# A nanobody against an HPt domain-containing protein

Our target is an HPt domain-containing protein from Bacteroidota, and the sequence may represent just one of its domains. The site is mostly helical, with a loop near the N terminus also contributing.

Target: MDSKKLFDLANLSEMLGGDKNAIYQMVKIFLQATPESMNELNICYKKNDLNGVSKLAHKLKSSIDIFCVNDIKQDIRRLENNTRDNINIDELPDLVQKINTILTLAIEQVKAEKEVLNKEFLQNENAQKV

Starting nanobody: QVQLVESGGGLVQAGGSLRLSCAASGFTVSTTDAWWYRQAPGKEREWVAAILSSDDDTWYADSVKGRFTISRDNAKNTVYLQMNSLKPEDTAVYYCNVLVRERGGWFERYWGQGTQVTVSA

Predicted complex (target, then binder):
């Protein structure tokens, strides 16, 4: 049950040519930006600002795709499209809830992976001769 | 009005067990995602466990897998964290957290006041 991984760095690694430092920096950016974007989306939703929700969903879609948070890949697209087109509004609470829940879990898993990457980075730094 | 009250913390020797409770009022725990976090002195708050409203699916941080169990008792409107095989590294203030759907359809996140867990060597 709790062994499921909600993200995958393989796509990011291929994009960055396996550069571990570049991957680490992108992980840091994800962890800084993604919680804020999710919070802004929730604020827009509370205000019934559907255009704002759509724009934030579009932004989160990029992060979700790059980090392969596949369980909500279609949900984020549906949220973006439905709020942009003002359709199926009765589905929004469930969509927003699922996105919040899964993305929060994925963020926690990526935090743990960041610590693994940081340990590997420090080991490489210590191996350098100065 | 939403309220969360943690209890069950205390001093315990390494290898011991504690059961934390998060008693909820103003909403029904069966329809919420519930989370446990902890914060040790001088460290950032870290996630420990979650139980999801949709199917009672449970999730754990790697550092506690196999030792901690999150559960929910809908009749008592309470979320639990059973902590076994405790280590000095588990010493922290433990907080429960819930994501509650409000009447307008949006979500608010609520935190309890925390309960201290101290694990002596």
């Amino acid at each position: 049950m709790d062994s499921k991984k909600l993200f995958d760095l393989a796509n990011l690694s291929e994009m960055l040519g396996g550069d571990k430092n570049a991957i680490y920096q992108m992980v840091k950016i994800f962890l800084q930006a993604t919680p804020e974007s999710m919070n802004e989306l929730n604020i827009c939703y509370k205000k019934n600002d559907l255009n704002g929700v759509s724009k934030l969903a579009h932004k989160l879609k990029s992060s979700i795709d790059i980090f392969c948070v596949n369980d909500i890949k279609q949900d984020i697209r549906r949220l973006e499209n439905n709020t942009r087109d003002n359709i199926n509004i009765d589905e929004l609470p469930d969509l927003v809830q699922k996105i919040n829940t899964i993305l929060t879990l994925a963020i926690e898993q990526v935090k743990a992976e960041k610590e693994v990457l940081n340990k590997e980075f420090l080991q490489n730094e210590n191996a350098q001769k100065v | 009005q939403v309220q969360l009250v943690e209890s069950g913390g205390g001093l315990v020797q390494a290898g011991g067990s504690l059961r934390l409770s998060c008693a909820a009022s103003g909403f029904t725990v069966s329809t919420t995602d519930a989370w446990w976090y902890r914060q040790a002195p001088g460290k950032e708050r870290e996630w420990v466990a979650a139980i999801l409203s949709s199917d009672d699916d449970t999730w754990y941080a790697d550092s506690v897998k196999g030792r901690f169990t999150i559960s929910r008792d809908n009749a008592k409107n309470t979320v639990y964290l059973q902590m076994n095989s405790l280590k000095p590294e588990d010493t922290a203030v433990y907080y429960c957290n819930v994501l509650v759907r409000e009447r307008g359809g949006w979500f608010e996140r609520y935190w309890g006041q925390g309960t201290q867990v101290t694990v002596s060597a």

Residues are numbered sequentially along each chain, not by an antibody scheme. Every structure and ranking here is a prediction, and no affinity is measured. Each mutant is built from, and compared with, the best design so far, which we call the parent.

## The CDR loops around target Q97 and N100

We begin in CDR3 with F to R at position 107, and the predicted effect is strongly negative. The binder's F107 rests against target V96 and Q97, while the arginine mutant cannot be placed with confidence. A charged side chain probably suits this partly hydrophobic surface poorly.

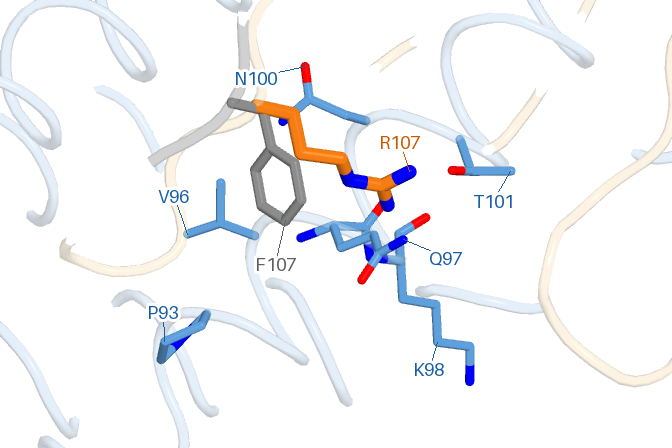
F to R at position 107, overlaid on the parent's pose near target V96 and Q97, with the old side chain gray, the new one orange and target residues blue. Here and below, any dashes link polar atoms that lie close in one sampled model; only those that persist from model to model count as bonds in the text.

With S to G at position 53, in CDR2, the mutant ranks about level with the parent. The serine's hydrogen bond to target Q97 disappears, so that bond seems dispensable. We keep the parent.

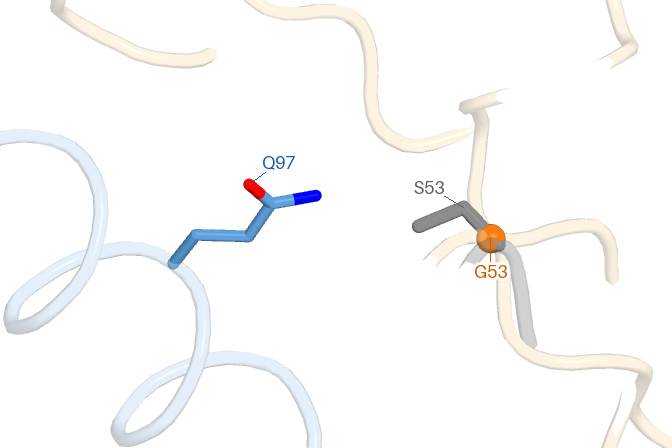
S to G at position 53, beside target Q97.

In CDR1, T to S at position 31 leaves the ranking essentially unchanged. Threonine only grazes target Q97 and serine makes no lasting contact, so the methyl group apparently contributes little. Threonine stays.

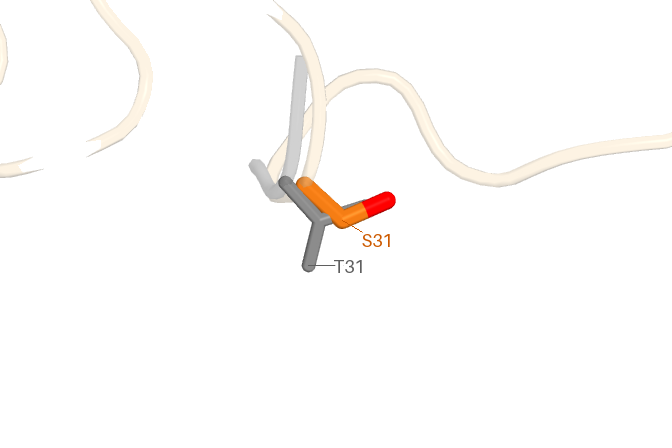
T to S at position 31, with no target residue close enough to draw.

Back in CDR3, L to F at position 99 ranks higher. Leucine just brushes target N100 and T101, whereas the larger ring lies against N100, plausibly filling spare room. The binder's W59 also gains contact with target S3. This mutant becomes the parent.

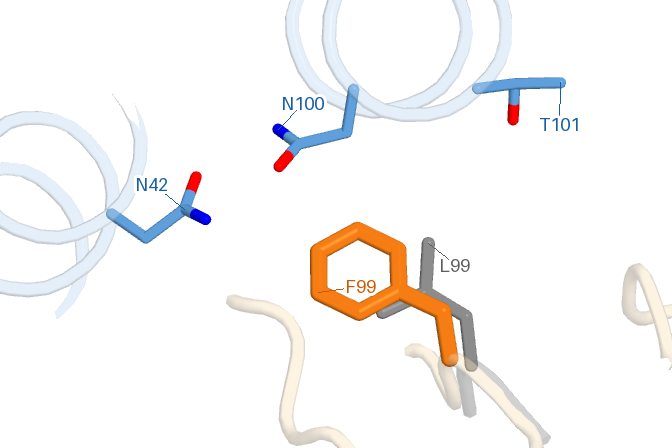
L to F at position 99, near target N100 and T101.

Next come two substitutions together, R to H at position 101 and F to L at position 107. The pair scores far below the parent. Histidine touches target P93 and Q97 but loses the arginine's salt bridge to D94. Leucine keeps target V96 and Q97, trading P93 for N100. The salt bridge is a suspect, though this mutant alone cannot separate the two changes.

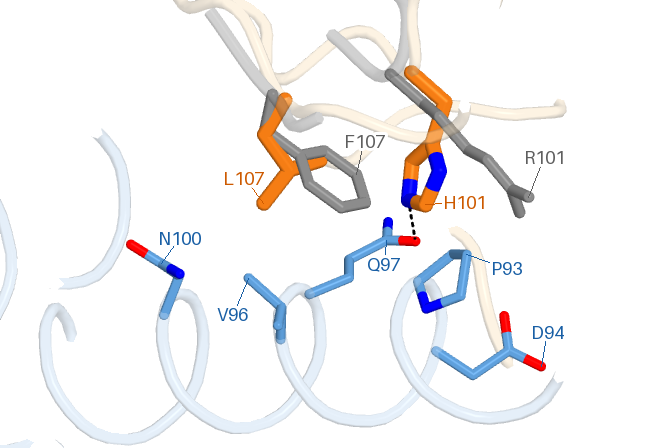
R to H at position 101 and F to L at position 107, with target P93, D94, V96, Q97 and N100.

## CDR1 and CDR3 at target T101 and Y45

For D to G at position 33, in CDR1, the mutant ranks far worse. The aspartate both hydrogen-bonds to target T101 and sits snugly against it. With glycine there is no reliable model of the complex, suggesting that this side chain helps anchor the binder.

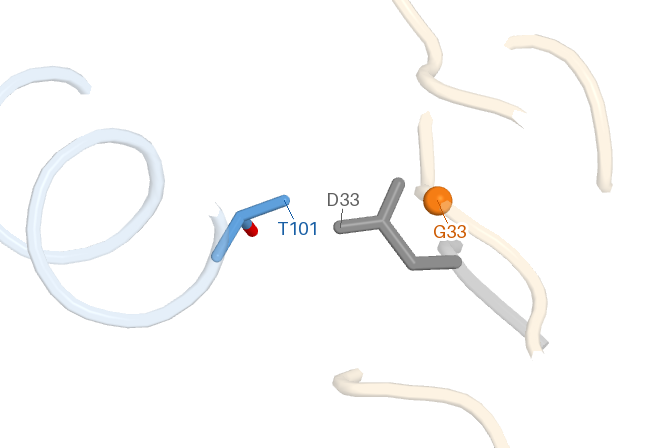
D to G at position 33, beside target T101.

The predicted effect of W to H at position 106, in CDR3, is negative. Tryptophan spans target Y45 and K46, but histidine reaches only K46. Elsewhere, binder K65 gains a hydrogen bond to target S3 as binder W59 loses touch with it. The smaller ring probably covers too little surface.

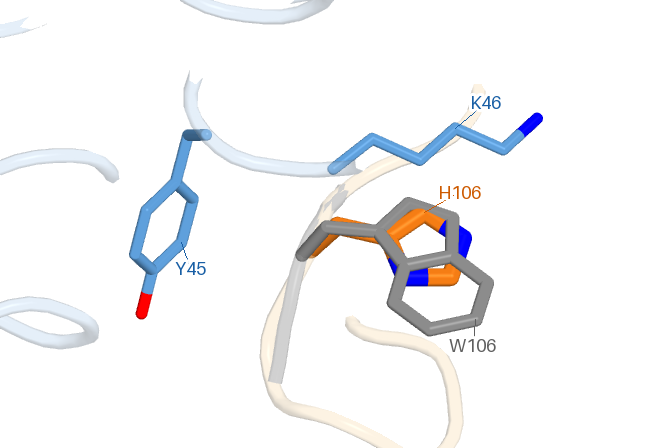
W to H at position 106, with target Y45 and K46.

One residue earlier, G to A at position 105 ranks lower. Glycine scarcely meets target Y45 and P93. Alanine presses against both and makes a backbone hydrogen bond to Y45, while binder R101 gains a hydrogen bond to target Q97. These added contacts do not explain the decline.

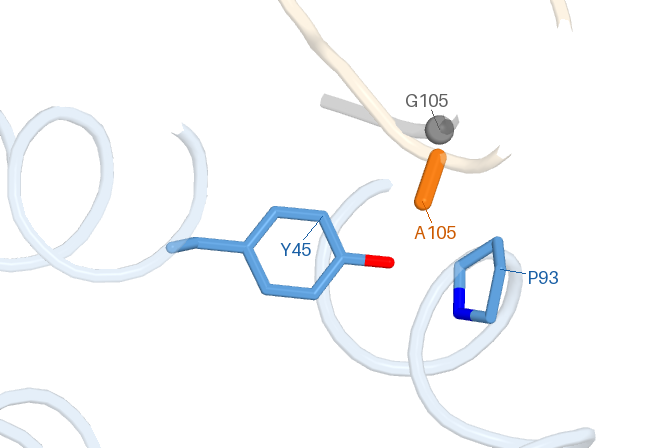
G to A at position 105, near target Y45 and P93.

Now F to L at position 107, on its own, scores above the parent and is carried forward. Leucine gives up the ring's contacts with target P93 and Q97, keeps V96, adds N100 and forms a backbone hydrogen bond to N42. Binder R101 gains a hydrogen bond to target Q97. A smaller hydrophobic group may let the loop settle more comfortably. The result also points to histidine 101 as the liability in the earlier pair.

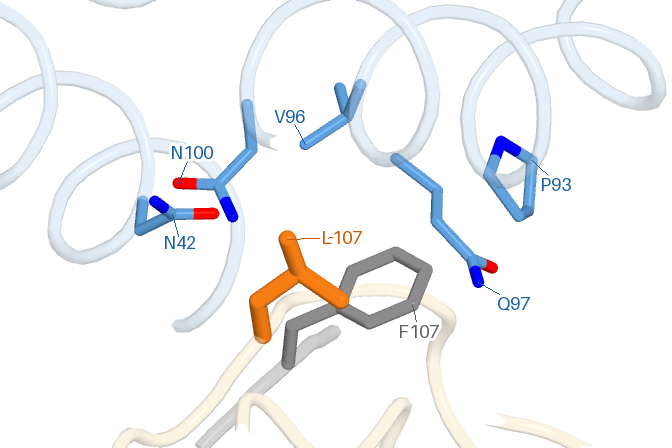
F to L at position 107, among target N42, P93, V96, Q97 and N100.

Returning to CDR1, D to L at position 33 ranks much lower. The aspartate's contacts with target T101 again give way to an uncertain pose. Leucine offers similar bulk but no side-chain hydrogen bond, so the polar group is probably what both replacements lack.

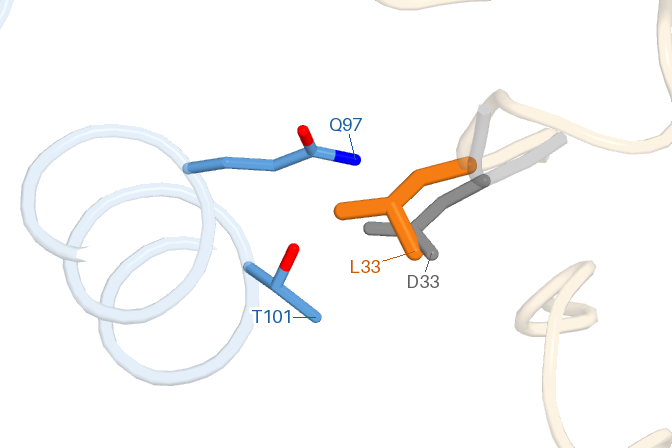
D to L at position 33, overlaid on the parent's pose near target Q97 and T101.

## The rim and the contact surface

We combine D to S at position 57, in CDR2, with E to Q at position 102, in CDR3, and the predicted effect is positive. Neither position holds a steady contact with the target, before or after. Removing two negative charges might improve the overall electrostatics, but the contacts offer no explanation and neither substitution can be credited alone. Both enter the parent.

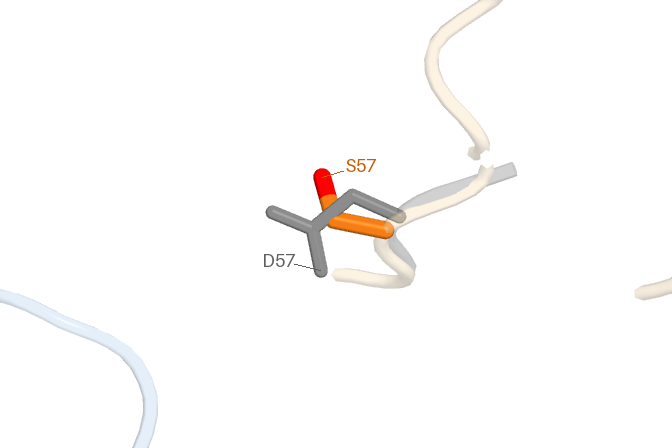
D to S at position 57, with no target residue near enough to show.

On this parent, G to A at position 105 again ranks worse. Alanine turns a glancing contact with target Y45 into a firm one, and binder L107 picks up target Q97. However, binder F99 leaves target N100, and binder T31 and R101 lose backbone-involving hydrogen bonds to target Q97 and P93, respectively. Both alanine results would fit a loop that needs glycine's flexibility.

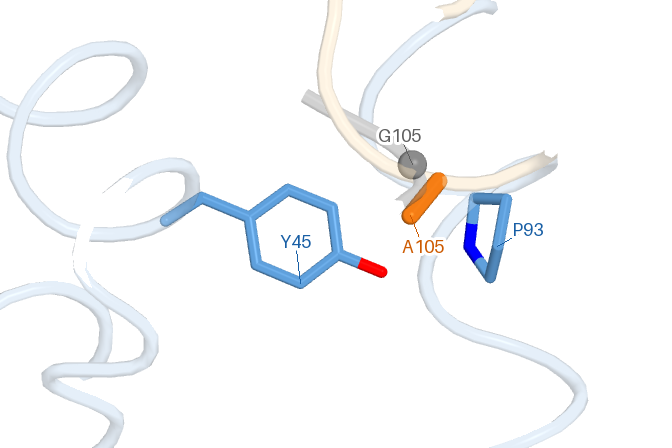
G to A at position 105, beside target Y45 and P93.

With L to R at position 107, the mutant scores far below the parent. Leucine fits against target V96 and N100, with its backbone bonded to N42, while arginine once more yields no dependable pose. This reinforces the inference that the spot prefers a hydrophobic side chain.

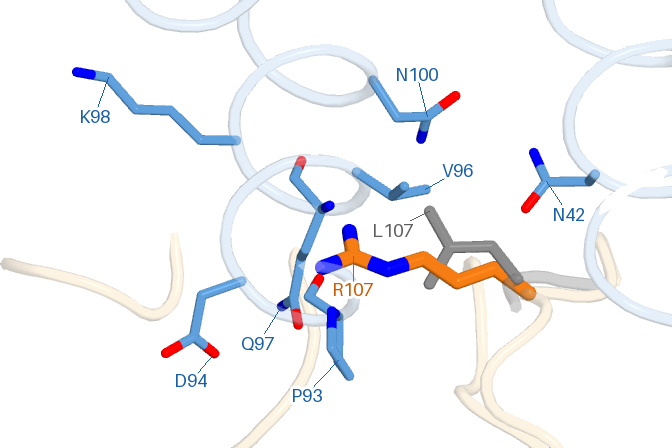
L to R at position 107, overlaid on the parent's pose near target N42, V96 and N100.

Pairing W to F at position 35, in CDR1, with G to N at position 104, in CDR3, gives a mutant that ranks lower. Phenylalanine retains the tryptophan's contacts with target T104 and L105. Asparagine makes a backbone hydrogen bond to target Y45, which glycine only skims. Some neighbors gain contacts, but binder L52 leaves target L105, and binder R101 and L107 lose hydrogen bonds to target P93 and N42, respectively. Either substitution could be responsible.

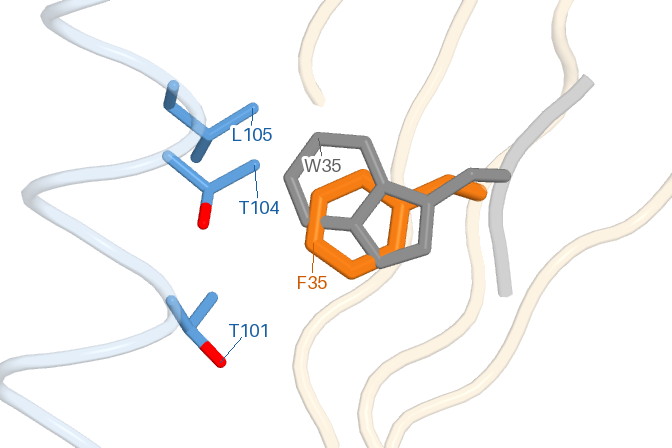
W to F at position 35, with target T101, T104 and L105.

In CDR3, F to N at position 99 with R to S at position 101 has a strongly negative predicted effect. Neither shorter side chain keeps hold of the target, so the pair forfeits contacts with target N100, P93, D94 and Q97. Binder T31 and L107 also lose their backbone hydrogen bonds. These losses plausibly explain the drop, though we cannot apportion it.

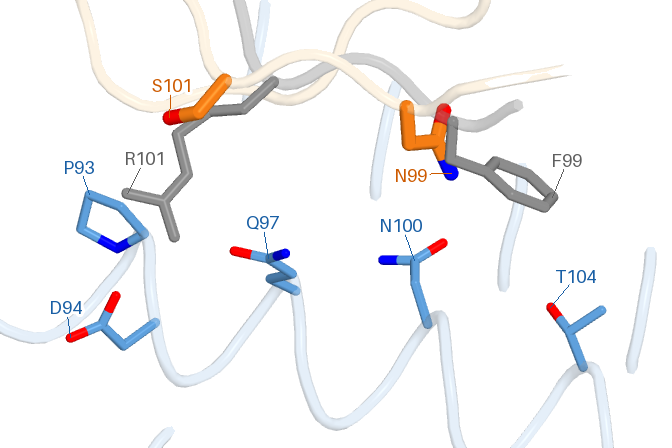
F to N at position 99 and R to S at position 101, near target P93, D94, Q97 and N100.

## The whole interface

The best design overall carries L to F at position 99, F to L at position 107, D to S at position 57 and E to Q at position 102. It ranks far higher than the start, with a confidently predicted interface.

Final nanobody: QVQLVESGGGLVQAGGSLRLSCAASGFTVSTTDAWWYRQAPGKEREWVAAILSSDDSTWYADSVKGRFTISRDNAKNTVYLQMNSLKPEDTAVYYCNVFVRQRGGWLERYWGQGTQVTVSA

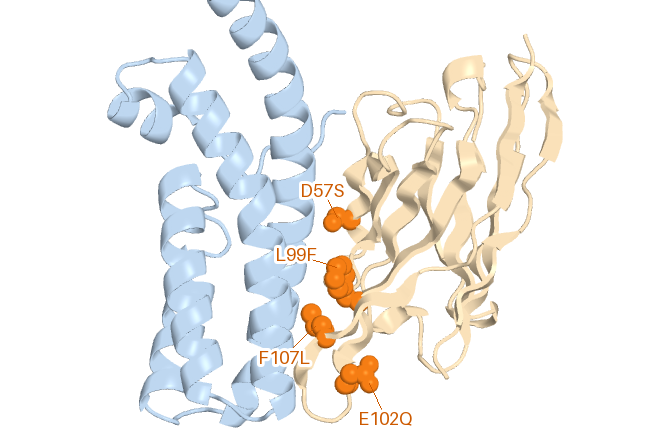
The final complex, with the target pale blue, the binder pale orange and side chains that differ from the start as orange spheres.

So what does this target want? The predictions favor aspartate at binder position 33 to hydrogen-bond with target T101, and arginine at 101 to reach target P93, D94 and Q97. Around these, they favor phenylalanine at binder position 99 against target N100, tryptophan at 106 across target Y45 and K46, and leucine at 107 against target V96 and N100.

Binder W35, L52 and W59 cover target L105, and binder E108 forms a salt bridge with target K46, although none is tested alone. The side chains at binder positions 31 and 53 appear less critical, and neutral residues at 57 and 102 are favored as a pair.

The predictions argue against arginine at binder position 107, glycine or leucine at 33, histidine at 101 or 106, and alanine in place of glycine at 105, even when it adds contacts.